# Mutating a nanobody against a DUF7344 domain-containing protein

The starting design is a 118-residue nanobody modeled against a DUF7344 domain-containing protein from Halopelagius, and it sits on a largely helical face of that target. All structures here are computed, so every effect on binding is a prediction rather than a measurement.

Target sequence: MAVPTQRITEELISPADLTEDEYYRLLSDERRRIVLQTLTDLELPLSVSELAREVAERETESDAGASVPEIRSVETDLHHVHLPLLDDHGIVEYDWQANHIRRS

Starting nanobody: QVQLVQSGGGLVQAGGSLRLSCAASVRDFDYHFFGWYRQAPGKQRELVADITLRGRTRYADSGKGRFTISRDNAKNTVYLQMNRLKPEDTAVYYCHAVNDGDNPVYAWGQGTQVTVSS

Modelled complex:
């Protein structure tokens, strides 16, 4: 039984002070939607490596028969794009030196 | 296609200052994250500083308080101001860019040598 992604994602994003355009831009990227759902489902704090493994696993599950994405590729995108973007909007606190993600 | 052209750098005595520049050839400059990395001989490339879409900055401990990253969206240019330089700052410095889109495109500048003599 799957929990609706939209509702859980809204629980994480809703406290942030986002414009409507910022909200839709955050949700426009498929990997970023999976990242947000994963952060909603798991206990924080979380390491970047743990998050990358979970995101890669979920991407595999949503692609029937597809090969597992490289975890390093996911980590690269998390570090350079998704976590900085979420941190910039106050959705998470990303400690890039300690490689930890905390609830903001 | 993202192209990053770096300028600045060179030889400076300890305690001196340099400003590195990175001109970005991109359409959506405002939607790119930028950073400066450095690579000293025999070491891995390491982040020095980066700057987000909203202009928030992050600094590695090695340069915190001495280095300042900035972006000028009107000129499509990113800067690294380096003050109170130390011999340990000697490295090749690289500008880095990545867009925030669905298929991130990563780009590196050509690198510029910074040499700090004691």
């Amino acid at each position: 039984m799957a929990v609706p992604t939209q509702r859980i994602t809204e629980e994480l994003i809703s406290p942030a002070d986002l414009t409507e355009d910022e909200y839709y831009r955050l949700l426009s990227d498929e990997r970023r939607r999976i990242v947000l759902q994963t952060l909603t489902d798991l206990e924080l704090p979380l390491s970047v490596s743990e998050l990358a493994r979970e995101v890669a696993e979920r991407e595999t599950e949503s692609d029937a028969g597809a090969s597992v994405p490289e975890i390093r590729s996911v980590e690269t995108d998390l570090h350079h794009v998704h976590l900085p973007l979420l941190d910039d909007h106050g959705i998470v606190e990303y400690d890039w030196q300690a490689n930890h993600i905390r609830r903001s | 296609q993202v192209q990053l052209v770096q300028s600045g750098g060179g030889l400076v005595q300890a305690g001196g200052s340099l400003r590195l520049s990175c001109a970005a050839s991109v359409r959506d400059f405002d939607y790119h994250f930028f950073g400066w990395y450095r690579q000293a001989p025999g070491k891995q490339r390491e982040l020095v500083a980066d700057i987000t879409l909203r202009g928030r900055t992050r600094y590695a401990d090695s340069g915190k308080g001495r280095f300042t990253i900035s972006r000028d969206n009107a000129k499509n240019t990113v800067y690294l101001q380096m003050n109170r330089l130390k011999p340990e700052d000697t490295a090749v410095y690289y500008c880095h860019a990545v867009n925030d889109g669905d298929n991130p495109v990563y780009a590196w500048g050509q690198g510029t040598q910074v040499t700090v003599s004691s």

Residues are numbered sequentially along each chain, not by an antibody scheme. The binder's CDR1 lays Y31 against target R25, and F33 against the target's nonpolar V81, P84 and L85. In CDR2, T52, R54 and R56 gather around target D87, D88 and H89, while R58 and framework L47 rest on target W96. In CDR3, D100 pairs with target R25, and Y106 reaches target T76, D77 and H80.

Each candidate is made from and compared with the incumbent, the best design so far.

## 1. Y31G/R54A

The Y31G/R54A variant should bind the target far less tightly than the incumbent. In the starting design, Y31 of CDR1 covers target R25, and R54 of CDR2 hydrogen-bonds to target D88 and H89. Glycine and alanine give up an aromatic ring and a long cationic side chain, probably stripping support from both loops. The candidate has no reliable modeled pose, so its contacts are unknown.

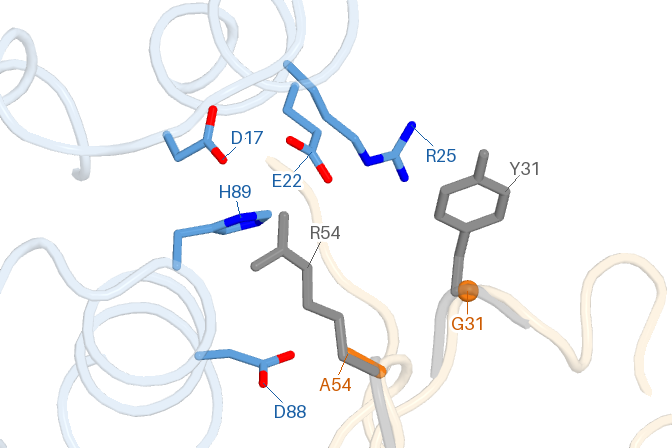
Y31G/R54A laid onto the starting pose near target E22, R25, D88 and H89, with old side chains gray, new ones orange and target residues blue. Throughout, dashed lines are the polar contacts of just the one model drawn; the discussion ignores those that don't recur across predictions.

## 2. T52N/R54Y

Grafting T52N/R54Y onto the incumbent is predicted to loosen its grip severely. Both CDR2 residues normally lie against target D88 and hydrogen-bond to it. Asparagine and tyrosine can donate hydrogen bonds too, but their shapes differ, and tyrosine brings no positive charge to this acidic patch. That mismatch is only an inference, as no dependable pose emerges.

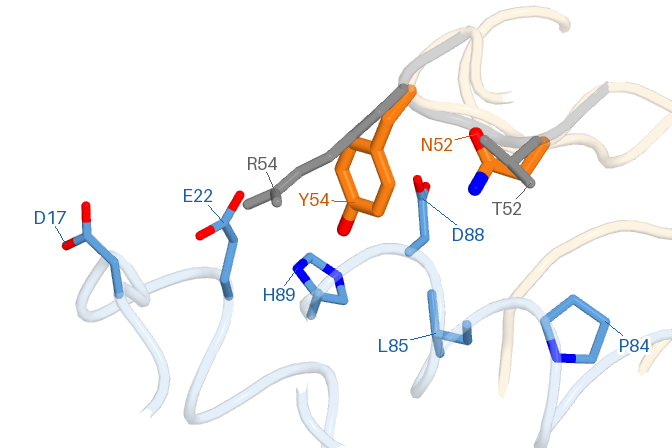
T52N/R54Y laid onto the starting pose near target P84, L85, D88 and H89.

## 3. D102T/Y106S

If D102T/Y106S is introduced into CDR3, binding is expected to weaken. Threonine removes the like-charge pairing of binder D102 with target D29, but only grazes target S28 and D29. Serine keeps no lasting contact where Y106 lay against target T76 and H80 and hydrogen-bonded to D77.

Elsewhere, framework Y37 gains a hydrogen bond to target H80, while binder R54 loses its bond to target H89. Losing the tyrosine's reach plausibly outweighs any relief of charge repulsion.

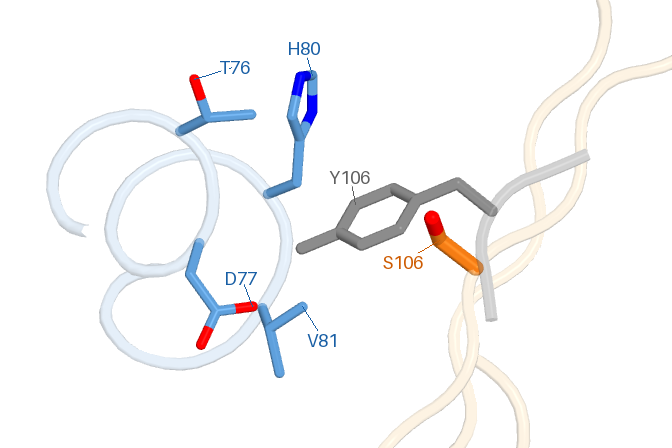
Y106S beside target T76, D77, H80 and V81.

## 4. F33L/N99D

The F33L/N99D variant is predicted to be a stronger binder than the incumbent. In CDR1, leucine keeps the phenylalanine's contact with target P84 and L85 but lets go of V81. In CDR3, residue 99 only brushes target V81 before and after.

Framework Y37 now leans on and hydrogen-bonds to target H80, and binder D61 bonds to target Q97. Binder R56 loses its bond to the target D87 backbone, and CDR3 loses some packing. A smaller nonpolar side chain may let the binder settle better, but neither mutation is tested alone, and the Y37 contact also appears in the weaker candidate 3. F33L/N99D is carried forward in the new incumbent.

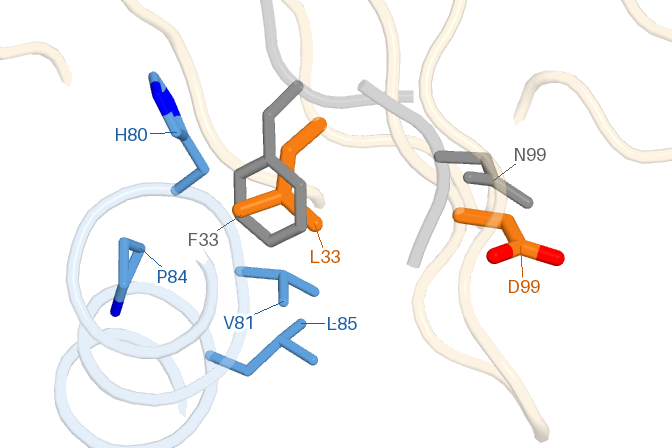
F33L/N99D beside target H80, V81, P84 and L85.

## 5. Y31H/L33Y

The Y31H/L33Y variant should bind much less tightly than the incumbent. In CDR1, H31 stays against target R25 and adds a hydrogen bond to it, whereas Y33 keeps target P84 but loses L85. Binder R56 and Y106 also stop packing against target D88 and H80, respectively. A bulky, hydroxyl-bearing ring at 33 may fit the nonpolar patch poorly and shift its neighbors, although the histidine could share the cost.

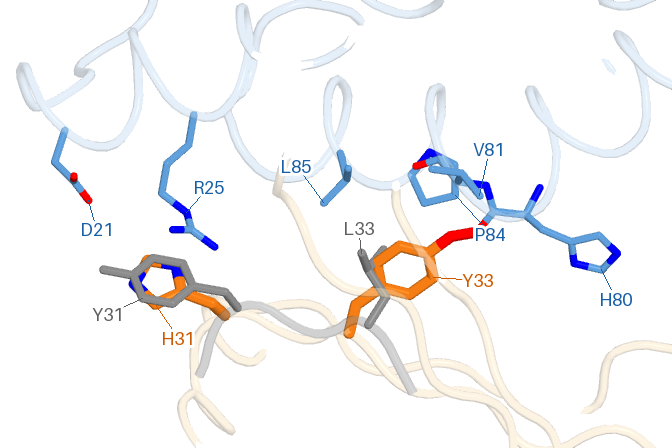
Y31H/L33Y beside target D21, R25, P84 and L85.

## 6. G101T/N103R

Adding G101T/N103R to the incumbent sharply loosens its predicted grip. These CDR3 residues bond through their backbones, G101 to target R32 and N103 to target D29. Arginine might seem a good partner for D29, but the candidate has no trustworthy pose. Glycine and asparagine both tolerate unusual backbone angles, so replacing them may distort the loop that presents these bonds.

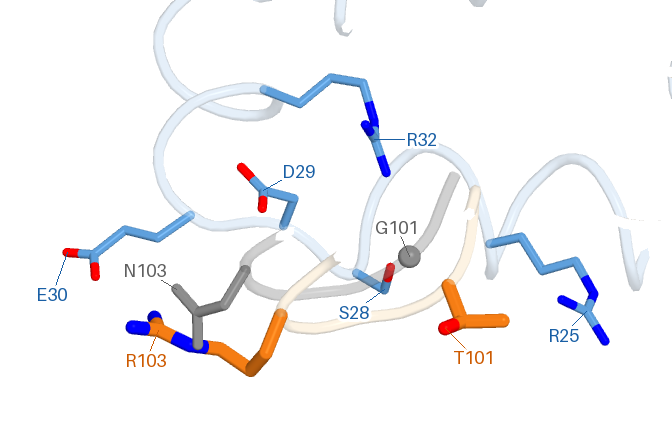
G101T/N103R beside target S28, D29 and R32.

## 7. Y31E/Y106N

With Y31E/Y106N, binding is expected to weaken greatly. Despite its complementary charge, E31 in CDR1 makes no persistent contact where tyrosine covered target R25. In CDR3, N106 merely skims target V81, giving up the tyrosine's hold on D77 and H80. The backbone bond from binder N103 to target D29 also disappears. Short polar side chains seem unable to replace these broad rings.

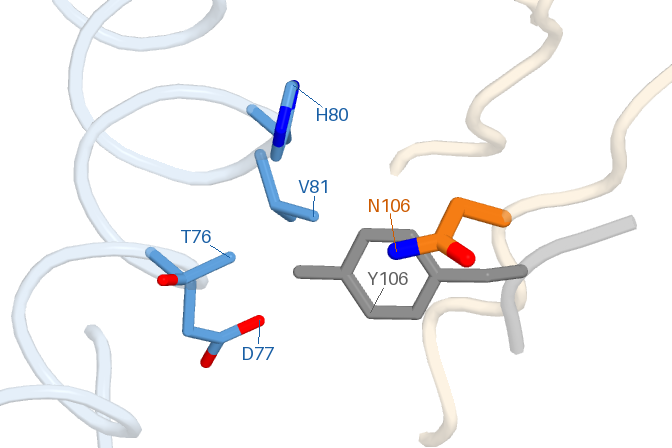
Y106N beside target T76, D77, H80 and V81.

## 8. Y31V/R54K

The Y31V/R54K variant is modeled as a far weaker binder than the incumbent. In the incumbent, R54 of CDR2 forms a salt bridge with target E22 and hydrogen-bonds to D88 and H89. Lysine keeps the charge but lacks the flat guanidinium group that can serve several partners at once, and valine offers target R25 less surface than Y31 does. Either change could be responsible, and no pose is firm enough to tell.

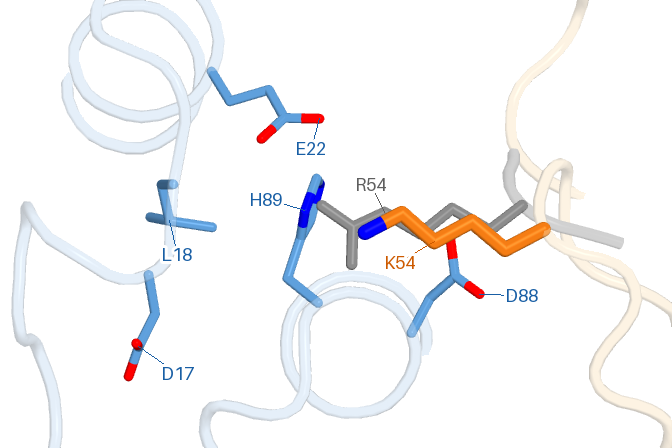
R54K beside target D17, E22, D88 and H89.

## 9. D99E/Y106N

The D99E/Y106N variant should bind less tightly than the incumbent. In CDR3, residue 99 trades a glancing contact with target V81 for one with L85. N106 rests on target V81 but no longer engages D77 or H80.

Binder D100 exchanges its salt bridge with target R25 for hydrogen bonds to R25 and H89, and binder R54 and R56 lose some packing. The decline is milder than with Y31E/Y106N, which suggests that Y31E is the more costly partner mutation.

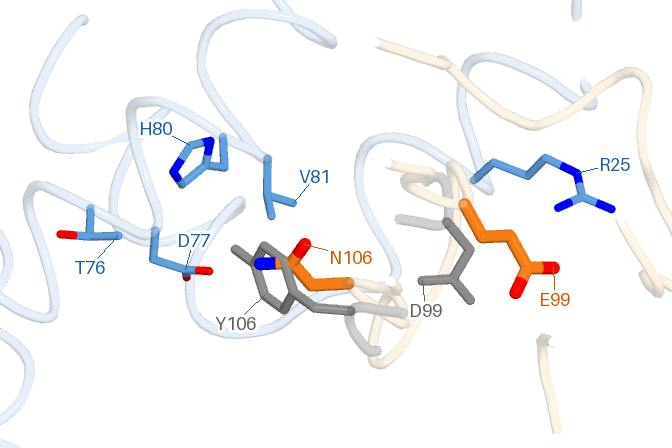
D99E/Y106N beside target R25, D77, H80 and V81.

## 10. D102L/N103L

Grafting D102L/N103L onto the incumbent is expected to loosen its grip drastically. The backbones of these CDR3 residues hydrogen-bond to target S28 and D29, respectively. Leucine at 102 removes a negative charge near target D29, but adjacent greasy side chains probably suit this polar surface poorly and may reshape the loop. The model settles on no clear pose.

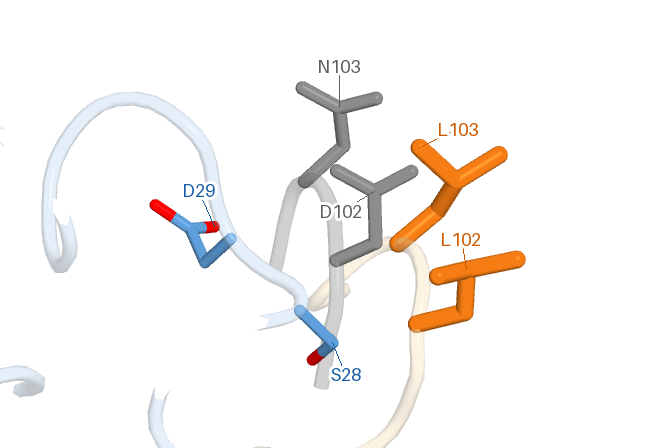
D102L/N103L beside target S28 and D29.

## 11. Y31E/L53A

If Y31E/L53A is introduced, predicted binding falls steeply. Y31 of CDR1 normally covers target R25, and L53 of CDR2 meets target L85. Glutamate removes the ring and puts a negative charge near target D21, while alanine is probably too short to preserve the leucine-to-leucine contact. Without a credible pose, these explanations remain tentative.

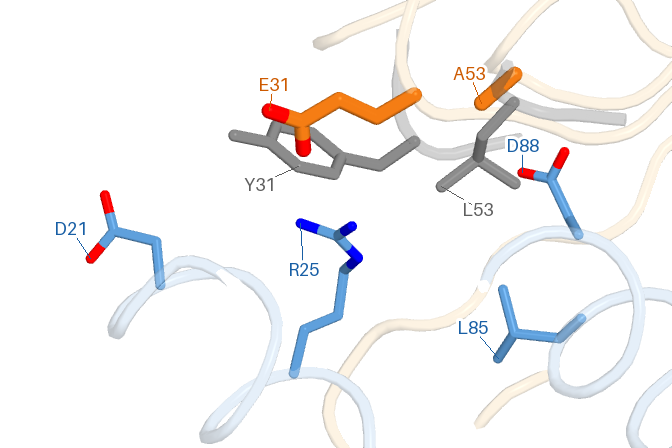
Y31E/L53A beside target D21, R25, L85 and D88.

## 12. R54I/N103Y

The R54I/N103Y variant is predicted to be a much weaker binder than the incumbent. Isoleucine in CDR2 cannot reproduce the arginine's side-chain bonds to target E22, D88 and H89. In CDR3, tyrosine adds bulk where the N103 backbone meets target D29. No convincing pose is found, and either mutation could account for the loss.

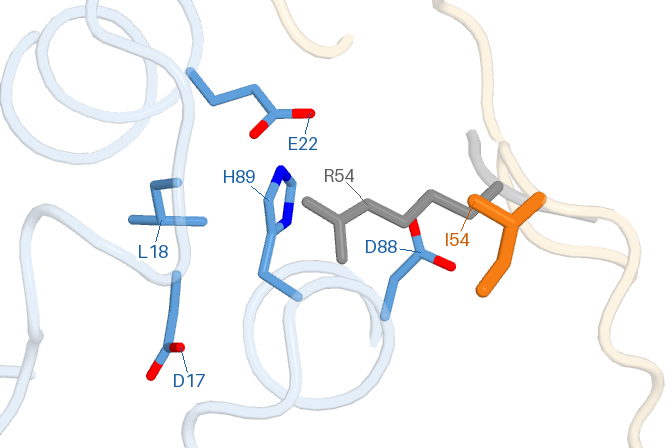
R54I beside target D17, E22, D88 and H89.

## 13. Y59H/D100S

The Y59H/D100S variant should bind more tightly than the incumbent. In CDR2, Y59 lightly touches target W96 and Q97, and histidine touches only W96, just as lightly. In CDR3, S100 keeps the backbone bond to target R32 and the contact with L85, but gives up the aspartate's salt bridge and packing with R25.

The contacts do not explain the gain. A neutral serine may be cheaper to bury beside target L85, though its effect cannot be separated from the histidine's. Y59H/D100S joins F33L/N99D in the new incumbent.

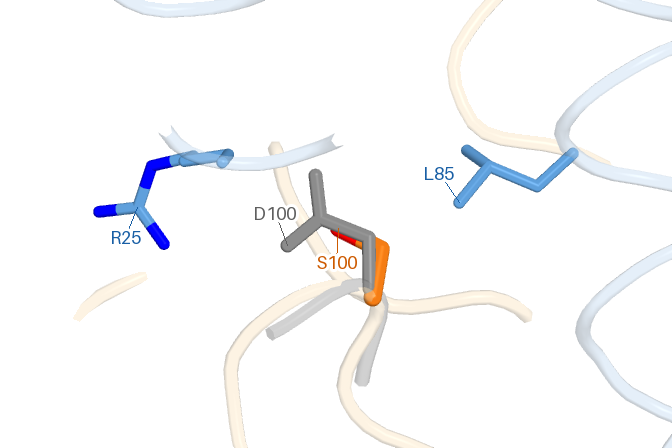
D100S beside target R25 and L85.

## 14. R54L/Y106S

Adding R54L/Y106S to the incumbent loosens its modeled grip by a wide margin. In CDR2, L54 retains its backbone bond and packing with target D88. It loses the arginine's salt bridge to target E22, bond to the D88 backbone and contact with H89. In CDR3, S106 again finds no stable partner, leaving target D77 and H80 without the tyrosine. The backbone bond at 54 appears insufficient once both long side chains are gone.

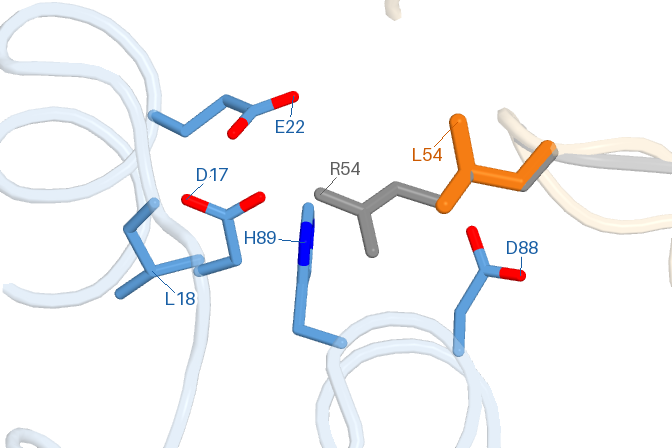
R54L beside target D17, E22, D88 and H89.

## 15. G101V/D102G

With G101V/D102G in CDR3, binding is expected to weaken. V101 touches target R25 but lacks the glycine's backbone bond to R32. G102 keeps the backbone bond to target S28, shedding both the packing there and the like charge near D29. As in candidate 6, a branched residue at 101 may constrain the loop, and removing the repulsion at 102 again brings no net gain.

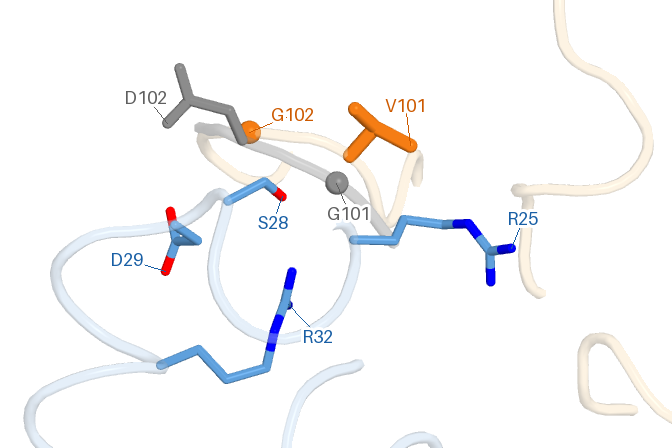
G101V/D102G beside target R25, S28, D29 and R32.

## 16. Y31R/Y106V

The Y31R/Y106V variant is predicted to be a weaker binder than the incumbent. In CDR1, Y31 hydrogen-bonds to target D21 and covers R25. Arginine keeps that packing and forms a salt bridge with D21, but brings its positive charge close to R25. In CDR3, valine holds no contact in place of the tyrosine's with target D77 and H80. The new salt bridge apparently does not offset the repulsion and the lost ring.

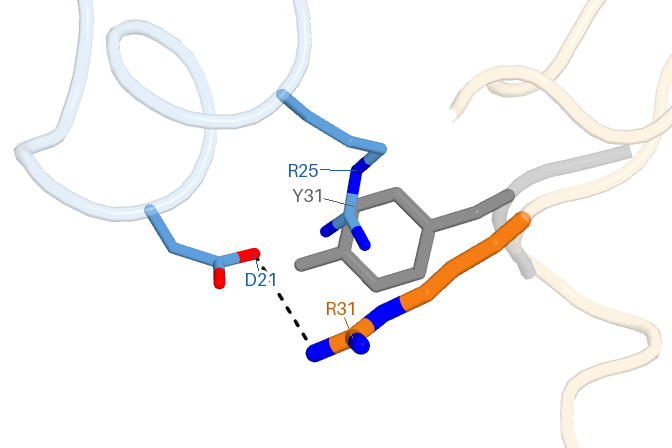
Y31R beside target D21 and R25.

## The final design

The best design overall is candidate 13, which carries F33L/Y59H/N99D/D100S. It is predicted to bind far better than the starting design, and its interface is modeled with moderate confidence.

Final nanobody: QVQLVQSGGGLVQAGGSLRLSCAASVRDFDYHLFGWYRQAPGKQRELVADITLRGRTRHADSGKGRFTISRDNAKNTVYLQMNRLKPEDTAVYYCHAVDSGDNPVYAWGQGTQVTVSS

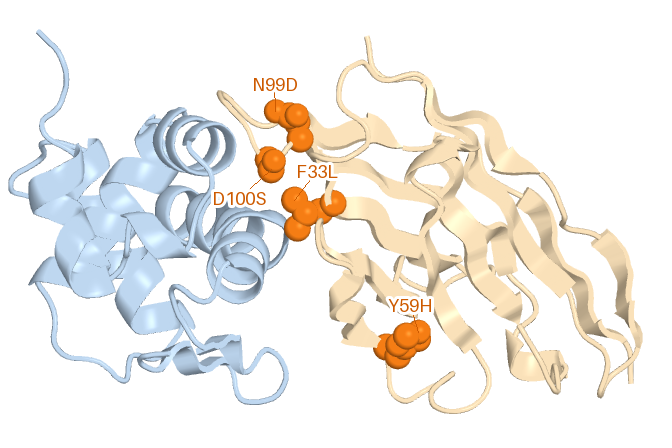
The whole final complex, with the target pale blue, the binder pale orange and the side chains that differ from the start as orange spheres.

## What the predictions favor

Because mutations come in pairs, preferences at single positions are inferences. Near the target's acidic E22, D87 and D88, the predictions favor arginine at binder position 54, supported by T52 and R56. They favor tyrosine at 31, spanning target D21 and R25, and at 106, spanning target D77 and H80. Every candidate that replaces R54, Y31 or Y106 is predicted to bind worse, even one with lysine at 54. Binder D28, Y37 and R58 add contacts with target R25, H80 and W96, respectively, but are never mutated.

Around target V81, P84 and L85, the models favor medium-sized nonpolar side chains, as at binder L53 and V98. Leucine at 33 also belongs to the preferred design, though it is not among the main final contacts, and tyrosine there appears best avoided.

Along target S28, D29 and R32, binder positions 100 to 103 bond mainly through their backbones. The predictions favor small or polar residues here, namely S100, G101, D102 and N103, and disfavor branching at 101 or bulk at 103. Charge pairing alone is a poor guide: the best design gives up the salt bridge from position 100 to target R25 and keeps D102 beside target D29.